Fitting a nanobody to inosine-5'-monophosphate dehydrogenase

This site on inosine-5'-monophosphate dehydrogenase posed a problem of mixed chemistry. Hydrophobic side chains on helix, strands and loops lay among charged ones, so a binder had to cover nonpolar surface while leaving the charges either paired or in water.

Target sequence: MTVNQILSTKGKDVFSILSTNTVFEALTVMSEKNIGAILIIEEGVLKGILSERDYARKIVLKSKSSKKAFVHEIMVTEVFTVSPSDKLEFCMELMSTKRVRHLPVVENDVVVGIISISDVVKAIIEMQKETIAHLNSYITQ

Starting nanobody: QLQLVESGGGLVQAGGSMRLSCAASRNGDFITMGWHRQAPGKQRELVAKIVDDLTMYADSVKGRFTISRDNTKNTVYLQMNSLKVEDTAVYYCAAQRAVPARTYWGQGTQVTVSS

Co-folded model of the target and the binder:
Amino acid sequence: MTVNQILSTKGKDVFSILSTNTVFEALTVMSEKNIGAILIIEEGVLKGILSERDYARKIVLKSKSSKKAFVHEIMVTEVFTVSPSDKLEFCMELMSTKRVRHLPVVENDVVVGIISISDVVKAIIEMQKETIAHLNSYITQ
Amino acid sequence: QLQLVESGGGLVQAGGSMRLSCAASRNGDFITMGWHRQAPGKQRELVAKIVDDLTMYADSVKGRFTISRDNTKNTVYLQMNSLKVEDTAVYYCAAQRAVPARTYWGQGTQVTVSS
């Protein structure tokens, strides 16, 4: 199973914000879209990623205001990405070893999607259901 | 300007071995490096890639090819063993910085496997 197959099931919507937006604006988008992380994309270029974990650790625990802080102050710039042809197993290993829960999907240097750890888990569950159904068909034929 | 330079290609007999190298002209802070190949009339395909010590291989080369990086993380290698005629292609080095998510490509090196 590839990243492209996950995106085909999940959808390819990418939500982004500017580095000069406030953290509050980023949180508002994340809440409205029910997503745990948002990409920073400027002029088609991926600049970073911001997660709810970053907010908790860098704003709330530091007694800062999300309405005054800018996204560029707390966004993560070392962003691990995958391509549409990458295998699900590689995504799992990358998420585990780098302790990231979101991977932007990049094709020809353009962000074409994002996958989360929940997207990966859902894909594994569906693969296992299909395998069990196939085996049951062989056994009961 | 930052450039990737491949070396090590050429002609080899089937069953033989070859090692490709790719070095950046300066420190690029790459997080991902890898090898792609393009056979005549085919699309470019991933052969192998490496992020730190995490590796991924195309099914067609698994067990025969090994990707590695040097300690500086600016040079990537591809050890190719048990070469087949089907491995004949132009091999391209690729490297990606964390942000912007831009891929740098080498010019390619020809690998020809003769029967």
């Amino acid at each position: 199973m590839t990243v492209n197959q996950i995106l085909s099931t999940k959808g390819k919507d990418v939500f982004s914000i500017l580095s000069t937006n406030t953290v509050f604006e980023a949180l508002t988008v994340m809440s409205e879209k029910n997503i745990g992380a948002i990409l920073i994309i400027e002029e088609g270029v991926l600049k970073g990623i911001l997660s709810e974990r970053d907010y908790a650790r860098k704003i709330v625990l530091k007694s800062k205001s999300s309405k005054k802080a800018f996204v560029h102050e707390i966004m993560v710039t070392e962003v691990f990405t995958v391509s549409p042809s990458d295998k699900l197993e590689f995504c799992m290993e990358l998420m585990s070893t780098k302790r990231v829960r979101h991977l932007p999907v990049v094709e020809n240097d353009v962000v074409v999607g994002i996958i989360s750890i929940s997207d990966v888990v859902k894909a594994i569950i569906e693969m296992q259901k299909e395998t069990i159904a196939h085996l049951n068909s062989y056994i009961t034929q | 300007q930052l450039q990737l330079v491949e070396s090590g290609g050429g002609l080899v007999q089937a069953g033989g071995s070859m090692r490709l190298s790719c070095a950046a002209s300066r420190n690029g802070d790459f997080i991902t490096m890898g090898w792609h190949r393009q056979a005549p009339g085919k699309q470019r395909e991933l052969v192998a890639k490496i992020v730190d010590d995490l590796t991924m291989y195309a099914d067609s080369v698994k067990g025969r090819f090994t990707i590695s990086r040097d300690n500086t993380k600016n040079t990537v290698y591809l050890q190719m063993n048990s070469l087949k005629v089907e491995d004949t292609a132009v091999y391209y080095c690729a490297a990606q910085r964390a942000v912007p998510a831009r891929t740098y490509w080498g010019q390619g090196t020809q690998v020809t496997v003769s029967s």

Residues are numbered sequentially along each chain, without an antibody scheme. All structures and binding outcomes here were computed, not measured.

At the start, the binder's CDR1 touched target Phe80 through Ile31. CDR2 covered target Phe80, Phe90 and Leu94, with salt bridges from binder Lys49 to target Asp86 and binder Asp52 to target Lys98. CDR3 reached the target strand around Leu46 and the loop residues Thr81 and Asp109. This design served as the first lead.

1. The substitution A101L, in CDR3, raised predicted affinity. Alanine had touched only target Leu46, whereas leucine also reached Val106 and Asp109. The longer hydrophobic side chain probably filled space beside the strands, outweighing a lost contact between binder Ala98 and target Glu78. This variant became the current lead.

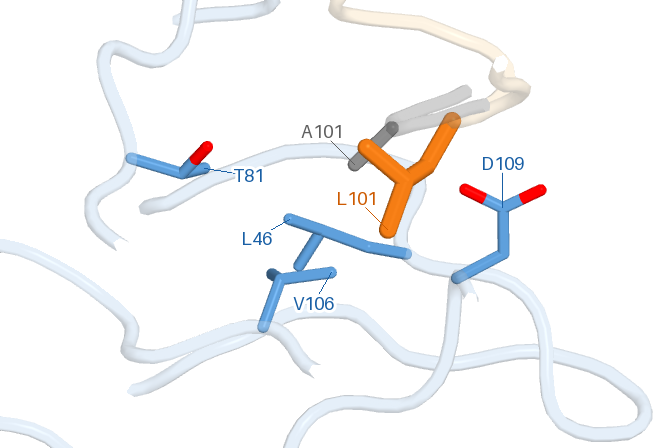
A101L is shown with the old side chain gray, the new one orange, and target Leu46, Thr81, Val106 and Asp109 blue. Dashes in these pictures mark polar contacts in a single prediction; some don't hold up in repeat predictions, and the text doesn't count them.

2. Within CDR2, the L54V change decreased predicted affinity. Leucine had rested against the target's helical Glu93, Leu94 and Thr97. The variant could not be placed reliably, so insufficient reach by the shorter valine was only a plausible explanation. Leucine stayed.

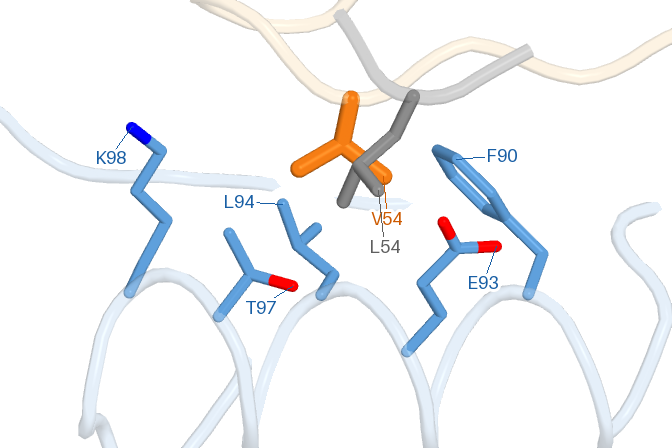
L54V is shown with target Phe90, Glu93, Leu94, Thr97 and Lys98.

3. For predicted binding, L54K was strongly detrimental and was discarded. No dependable binding geometry emerged. Lysine presumably put a charge where leucine had covered target Leu94, and stripping water from a charge is costly, even with an acid such as target Glu93 nearby.

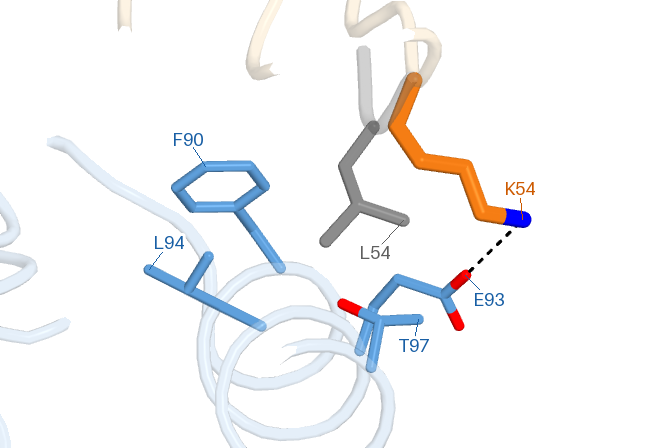
L54K is shown with target Phe90, Glu93, Leu94 and Thr97.

4. The form carrying D52G in CDR2 and P100G in CDR3 was predicted to perform worse than the current lead. Binder Asp52 had paired with target Lys98, while Pro100 had grazed target Val45, Leu46 and Lys47. The variant's placement was uncertain. Losing the charge or loosening either loop with glycine could have been responsible, and neither substitution was kept.

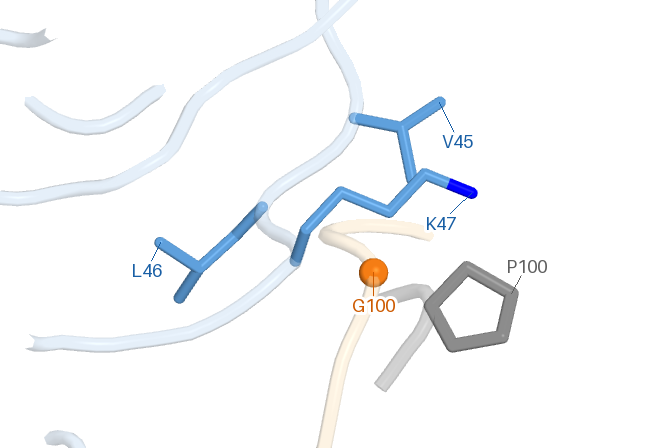
P100G is shown with target Val45, Leu46 and Lys47.

5. In CDR1, F30S raised computed affinity and was carried forward. Neither side chain touched the target consistently, and packing was lost between binder Asp52 and target Lys98, and between binder Leu54 and target Thr97. The contacts did not explain the gain.

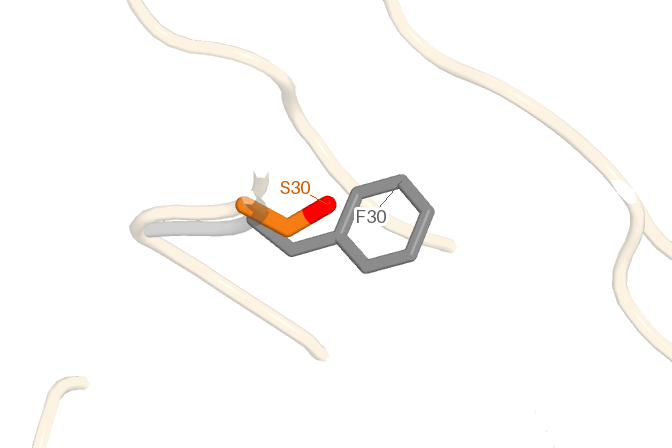
F30S is shown with no target residue near enough to draw.

6. The T103N change in CDR3 sharply decreased predicted affinity and was dropped. Threonine had hydrogen-bonded to target Asp109 through both backbone and side chain. Asparagine still bonded to and touched that aspartate, but the backbone bond disappeared, as did the contact of binder Ile31 with target Phe80. Threonine's branched shape may have held the backbone in a more suitable position.

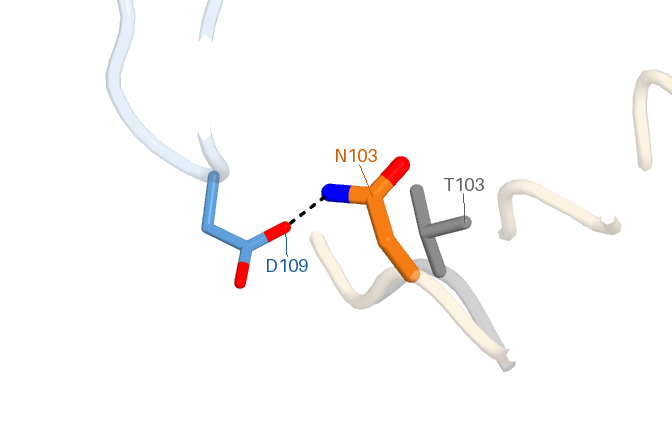
T103N is shown with target Asp109.

7. For modelled binding, V51M in CDR2 was detrimental, so valine remained. In the current lead it had contacted target Phe80, and methionine added Leu94. The extra contact evidently did not pay, perhaps because a long, flexible side chain costs more to immobilize than a compact one.

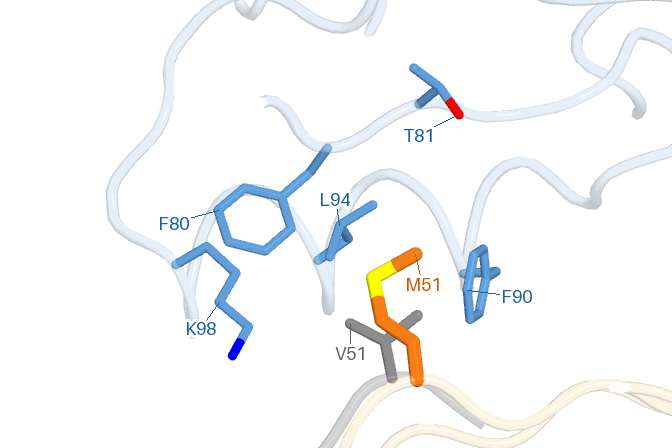
V51M is shown with target Phe80, Thr81, Phe90, Leu94 and Lys98.

8. The P100F form was predicted to perform far worse than the current lead and was set aside. Proline had only skimmed the target strand from Val45 to Lys47. Phenylalanine settled against target Val45, while binder Val51 and Leu54 gained contacts with target Leu94 and Thr97, respectively. These additions did not explain the loss; proline's ring may have mattered for shaping CDR3.

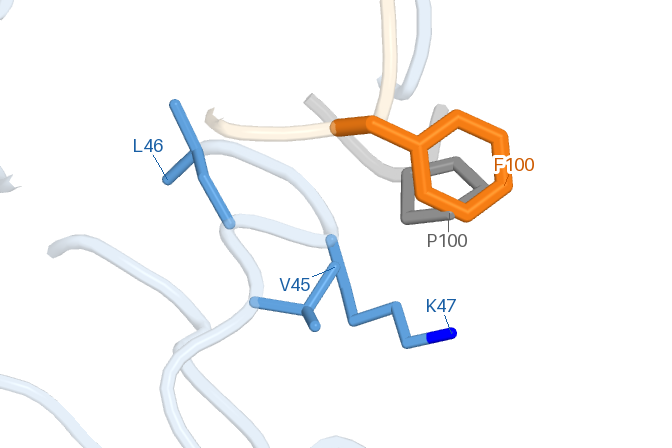
P100F is shown with target Val45, Leu46 and Lys47.

9. Together, I31P in CDR1 and L54I in CDR2 raised predicted affinity, and both entered the current lead. Proline touched target Phe80 more lightly than isoleucine had. Binder Ile54 kept leucine's contacts with target Phe90, Glu93 and Leu94 and added Thr97, while binder Val51 gained target Leu94. A closer fit to the helix or a stiffer CDR1 could have helped, but this round did not separate them.

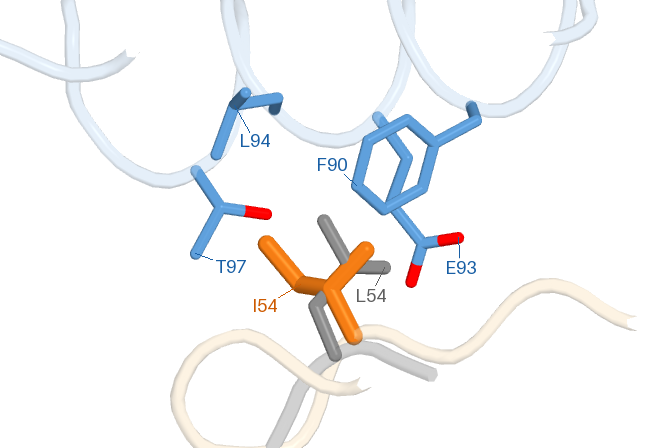
L54I is shown with target Phe90, Glu93, Leu94 and Thr97.

10. The I54V change decreased computed affinity, and isoleucine was retained. Valine met the same helical residues, but with one carbon fewer it probably covered them less fully. Elsewhere, binder Asp52 gained packing against target Lys98 but approached the like charge of target Glu78, and binder Leu101 lost a backbone hydrogen bond to target Leu46.

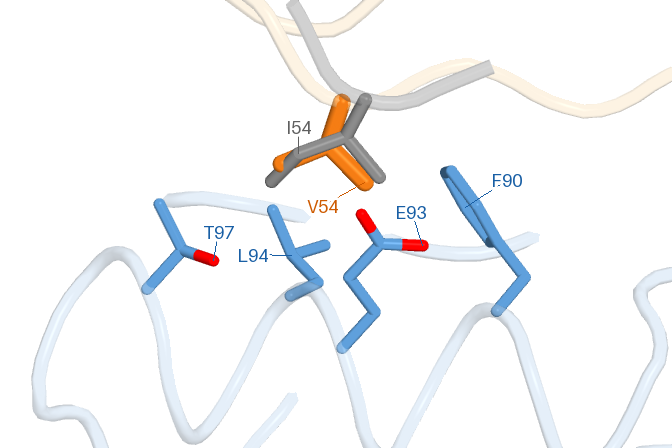
I54V is shown with target Phe90, Glu93, Leu94 and Thr97.

11. For predicted binding, combining M56Y in CDR2 with Q96L in CDR3 was strongly detrimental. Tyrosine preserved methionine's contacts with target Asp86, Lys87 and Phe90 and added a hydrogen bond to the backbone of Ser85. Leucine gave up glutamine's hydrogen bond to target Thr81, and binder Val51 parted from target Leu94. Either the bulky ring or the missing bond might have contributed, and the pair was rejected.

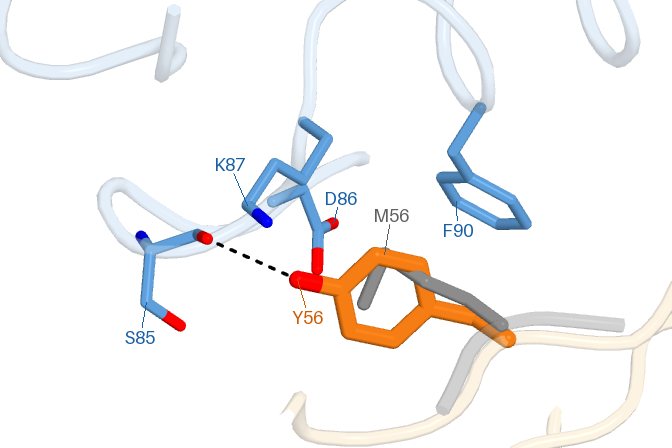
M56Y is shown with target Ser85, Asp86, Lys87 and Phe90.

12. The K49Y form, altered in CDR2, was predicted to perform far worse than the current lead. Lysine had offered a charge to target Asp86 and a hydrocarbon stem to Phe90. The variant had no reliable placement, but tyrosine cannot form that salt bridge, which was a likely cause. Lysine stayed.

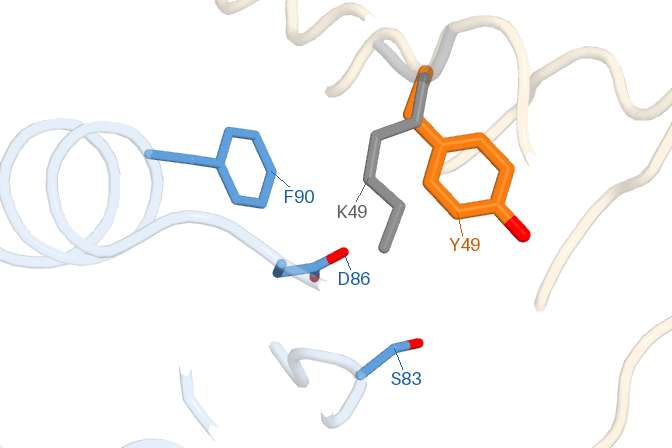
K49Y is laid onto the earlier design's pose, beside target Ser83, Asp86 and Phe90.

13. Pairing T32E in CDR1 with Q96L raised predicted affinity, and both were kept. Binder Thr32 had made no lasting contact, and glutamate only brushed target Thr81. Leucine again traded the hydrogen bond to Thr81 for glancing contacts, here with target Thr81 and Val106. Such light touches did not explain the gain. Comparison with round 11 suggested that M56Y had been the liability there, although Q96L was never tested alone.

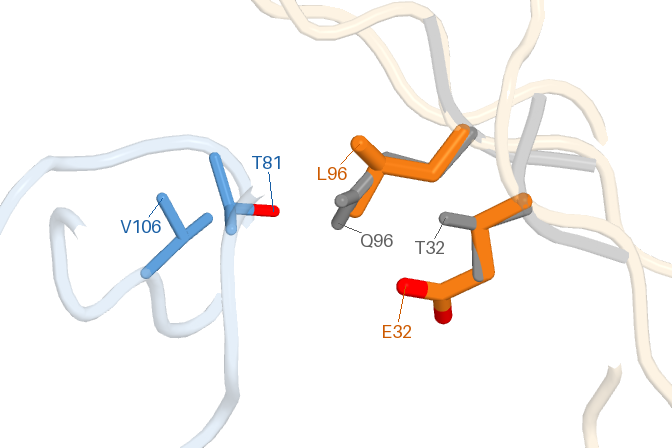
Q96L and T32E are shown with target Thr81 and Val106.

14. The combined I54L and L101V changes decreased modelled affinity and were not adopted. Binder Leu54 lacked isoleucine's contact with target Phe90, and binder Val51 lost target Leu94. Binder Val101 kept target Leu46, Val106 and Asp109, but lost Val110 and the backbone bond to Leu46. Both patches thinned, so either substitution could have been responsible.

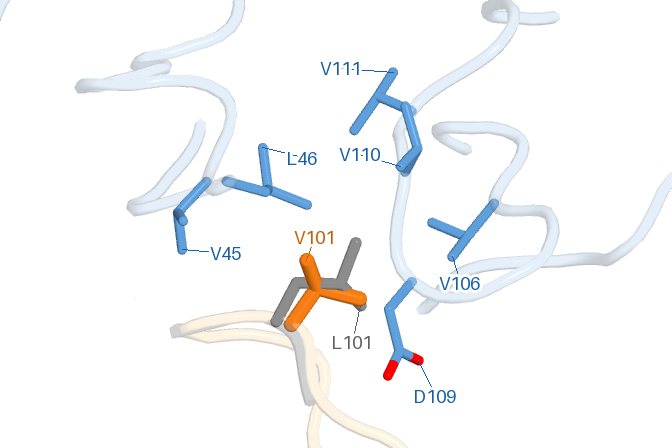
L101V is shown with target Val45, Leu46, Val106, Asp109, Val110 and Val111.

15. For predicted binding, Y57E in CDR2 together with L101M was detrimental, leaving the current lead unchanged. Binder Tyr57 had made a backbone hydrogen bond to target Lys87, which glutamate scarcely touched despite its complementary charge. Methionine kept leucine's packing partners but lost the backbone bond to target Leu46, although binder Val99 gained contact there. The loss of either bond may have mattered.

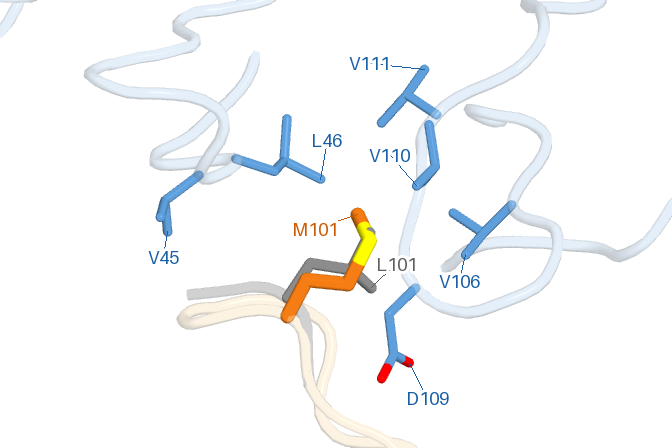
L101M is shown with target Val45, Leu46, Val106, Asp109, Val110 and Val111.

16. The G28I form was predicted to perform about on a par with the current lead and was not carried forward. Neither residue at this CDR1 position engaged the target steadily, so the added hydrophobic surface apparently had nothing to cover.

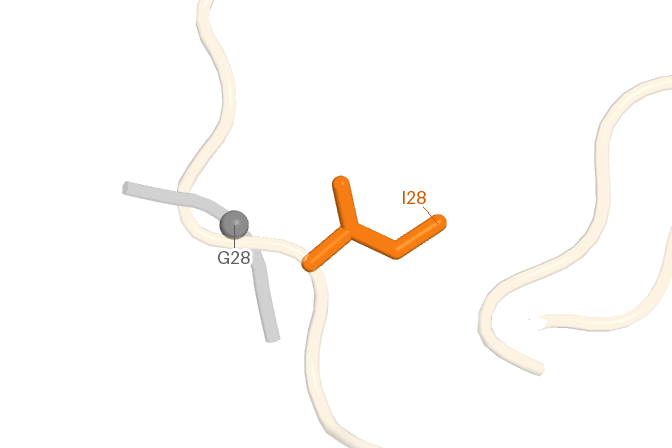
G28I is shown with no target residue near enough to draw.

17. The substitution L101F greatly lowered predicted affinity, so leucine remained. Phenylalanine still touched target Leu46 but lost the backbone bond, and exchanged target Val106, Asp109 and Val110 for Val79 and Thr81. Binder Ala98 and Val99 both lost target Val79. The ring seemed too large for leucine's niche and may have displaced its neighbours.

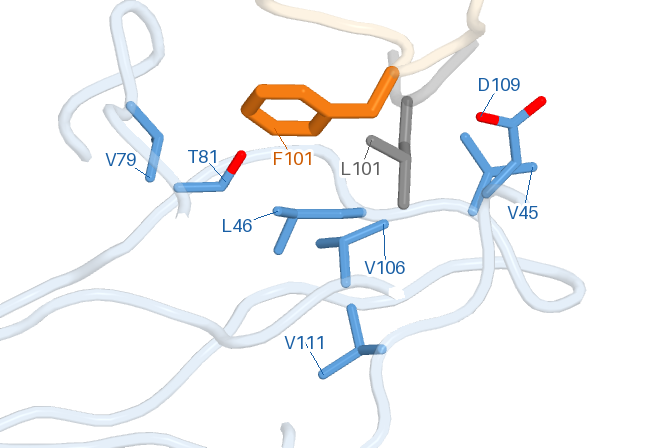
L101F is shown with target residues including Leu46, Val79, Thr81, Val106 and Asp109.

18. Within CDR3, the V99S change decreased computed affinity and was discarded. Valine had spanned target Lys47, Thr77 and Val79, whereas serine kept only Thr77, and binder Leu101 lost target Val110. A small polar side chain was probably a poor cover for this stretch.

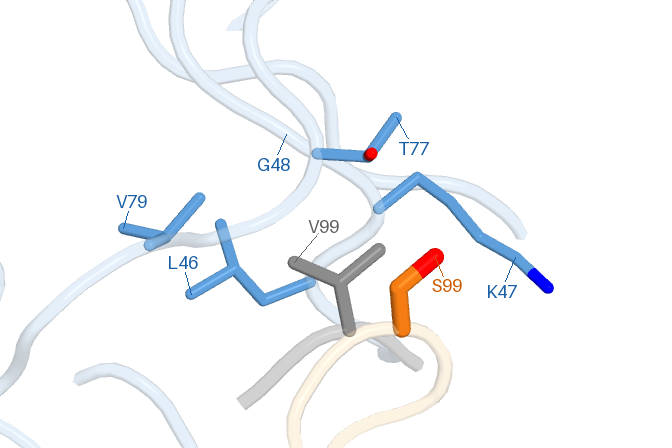
V99S is shown with target Leu46, Lys47, Gly48, Thr77 and Val79.

The best design overall was the lead from round 13, carrying F30S, I31P, T32E, L54I, Q96L and A101L. It was predicted to bind far better than the start, with a confidently modelled interface.

Final sequence: QLQLVESGGGLVQAGGSMRLSCAASRNGDSPEMGWHRQAPGKQRELVAKIVDDITMYADSVKGRFTISRDNTKNTVYLQMNSLKVEDTAVYYCAALRAVPLRTYWGQGTQVTVSS

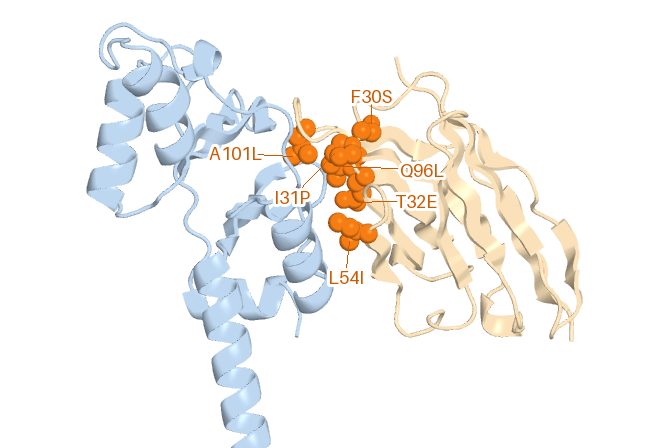
The whole final complex is shown with the target pale blue, the binder pale orange, and side chains that differ from the start as orange spheres.

The predictions favored a binder that covered two hydrophobic patches with closely sized aliphatic side chains. In CDR2, Ile54 lay on the target helix around Phe90 and Leu94, with compact Val51 reaching target Phe80 and Met56 alongside. In CDR3, Leu101 fitted among target Leu46, Val106 and Val110, and Val99 covered target Val79.

Around these patches, the favored designs paired binder Lys49 with target Asp86, binder Asp52 with target Lys98, and framework Asp59 with target Lys87. The best also held backbone hydrogen bonds from binder Tyr57, Leu101 and Thr103 to target Lys87, Leu46 and Asp109, respectively, and retained Pro100 in CDR3.

The predictions argued against valine or lysine at binder position 54, methionine at 51, serine at 99, asparagine at 103, and aromatic rings at 49, 100 or 101. Added contacts alone were a poor guide, and side-chain fit with intact polar partnerships appeared to count for more.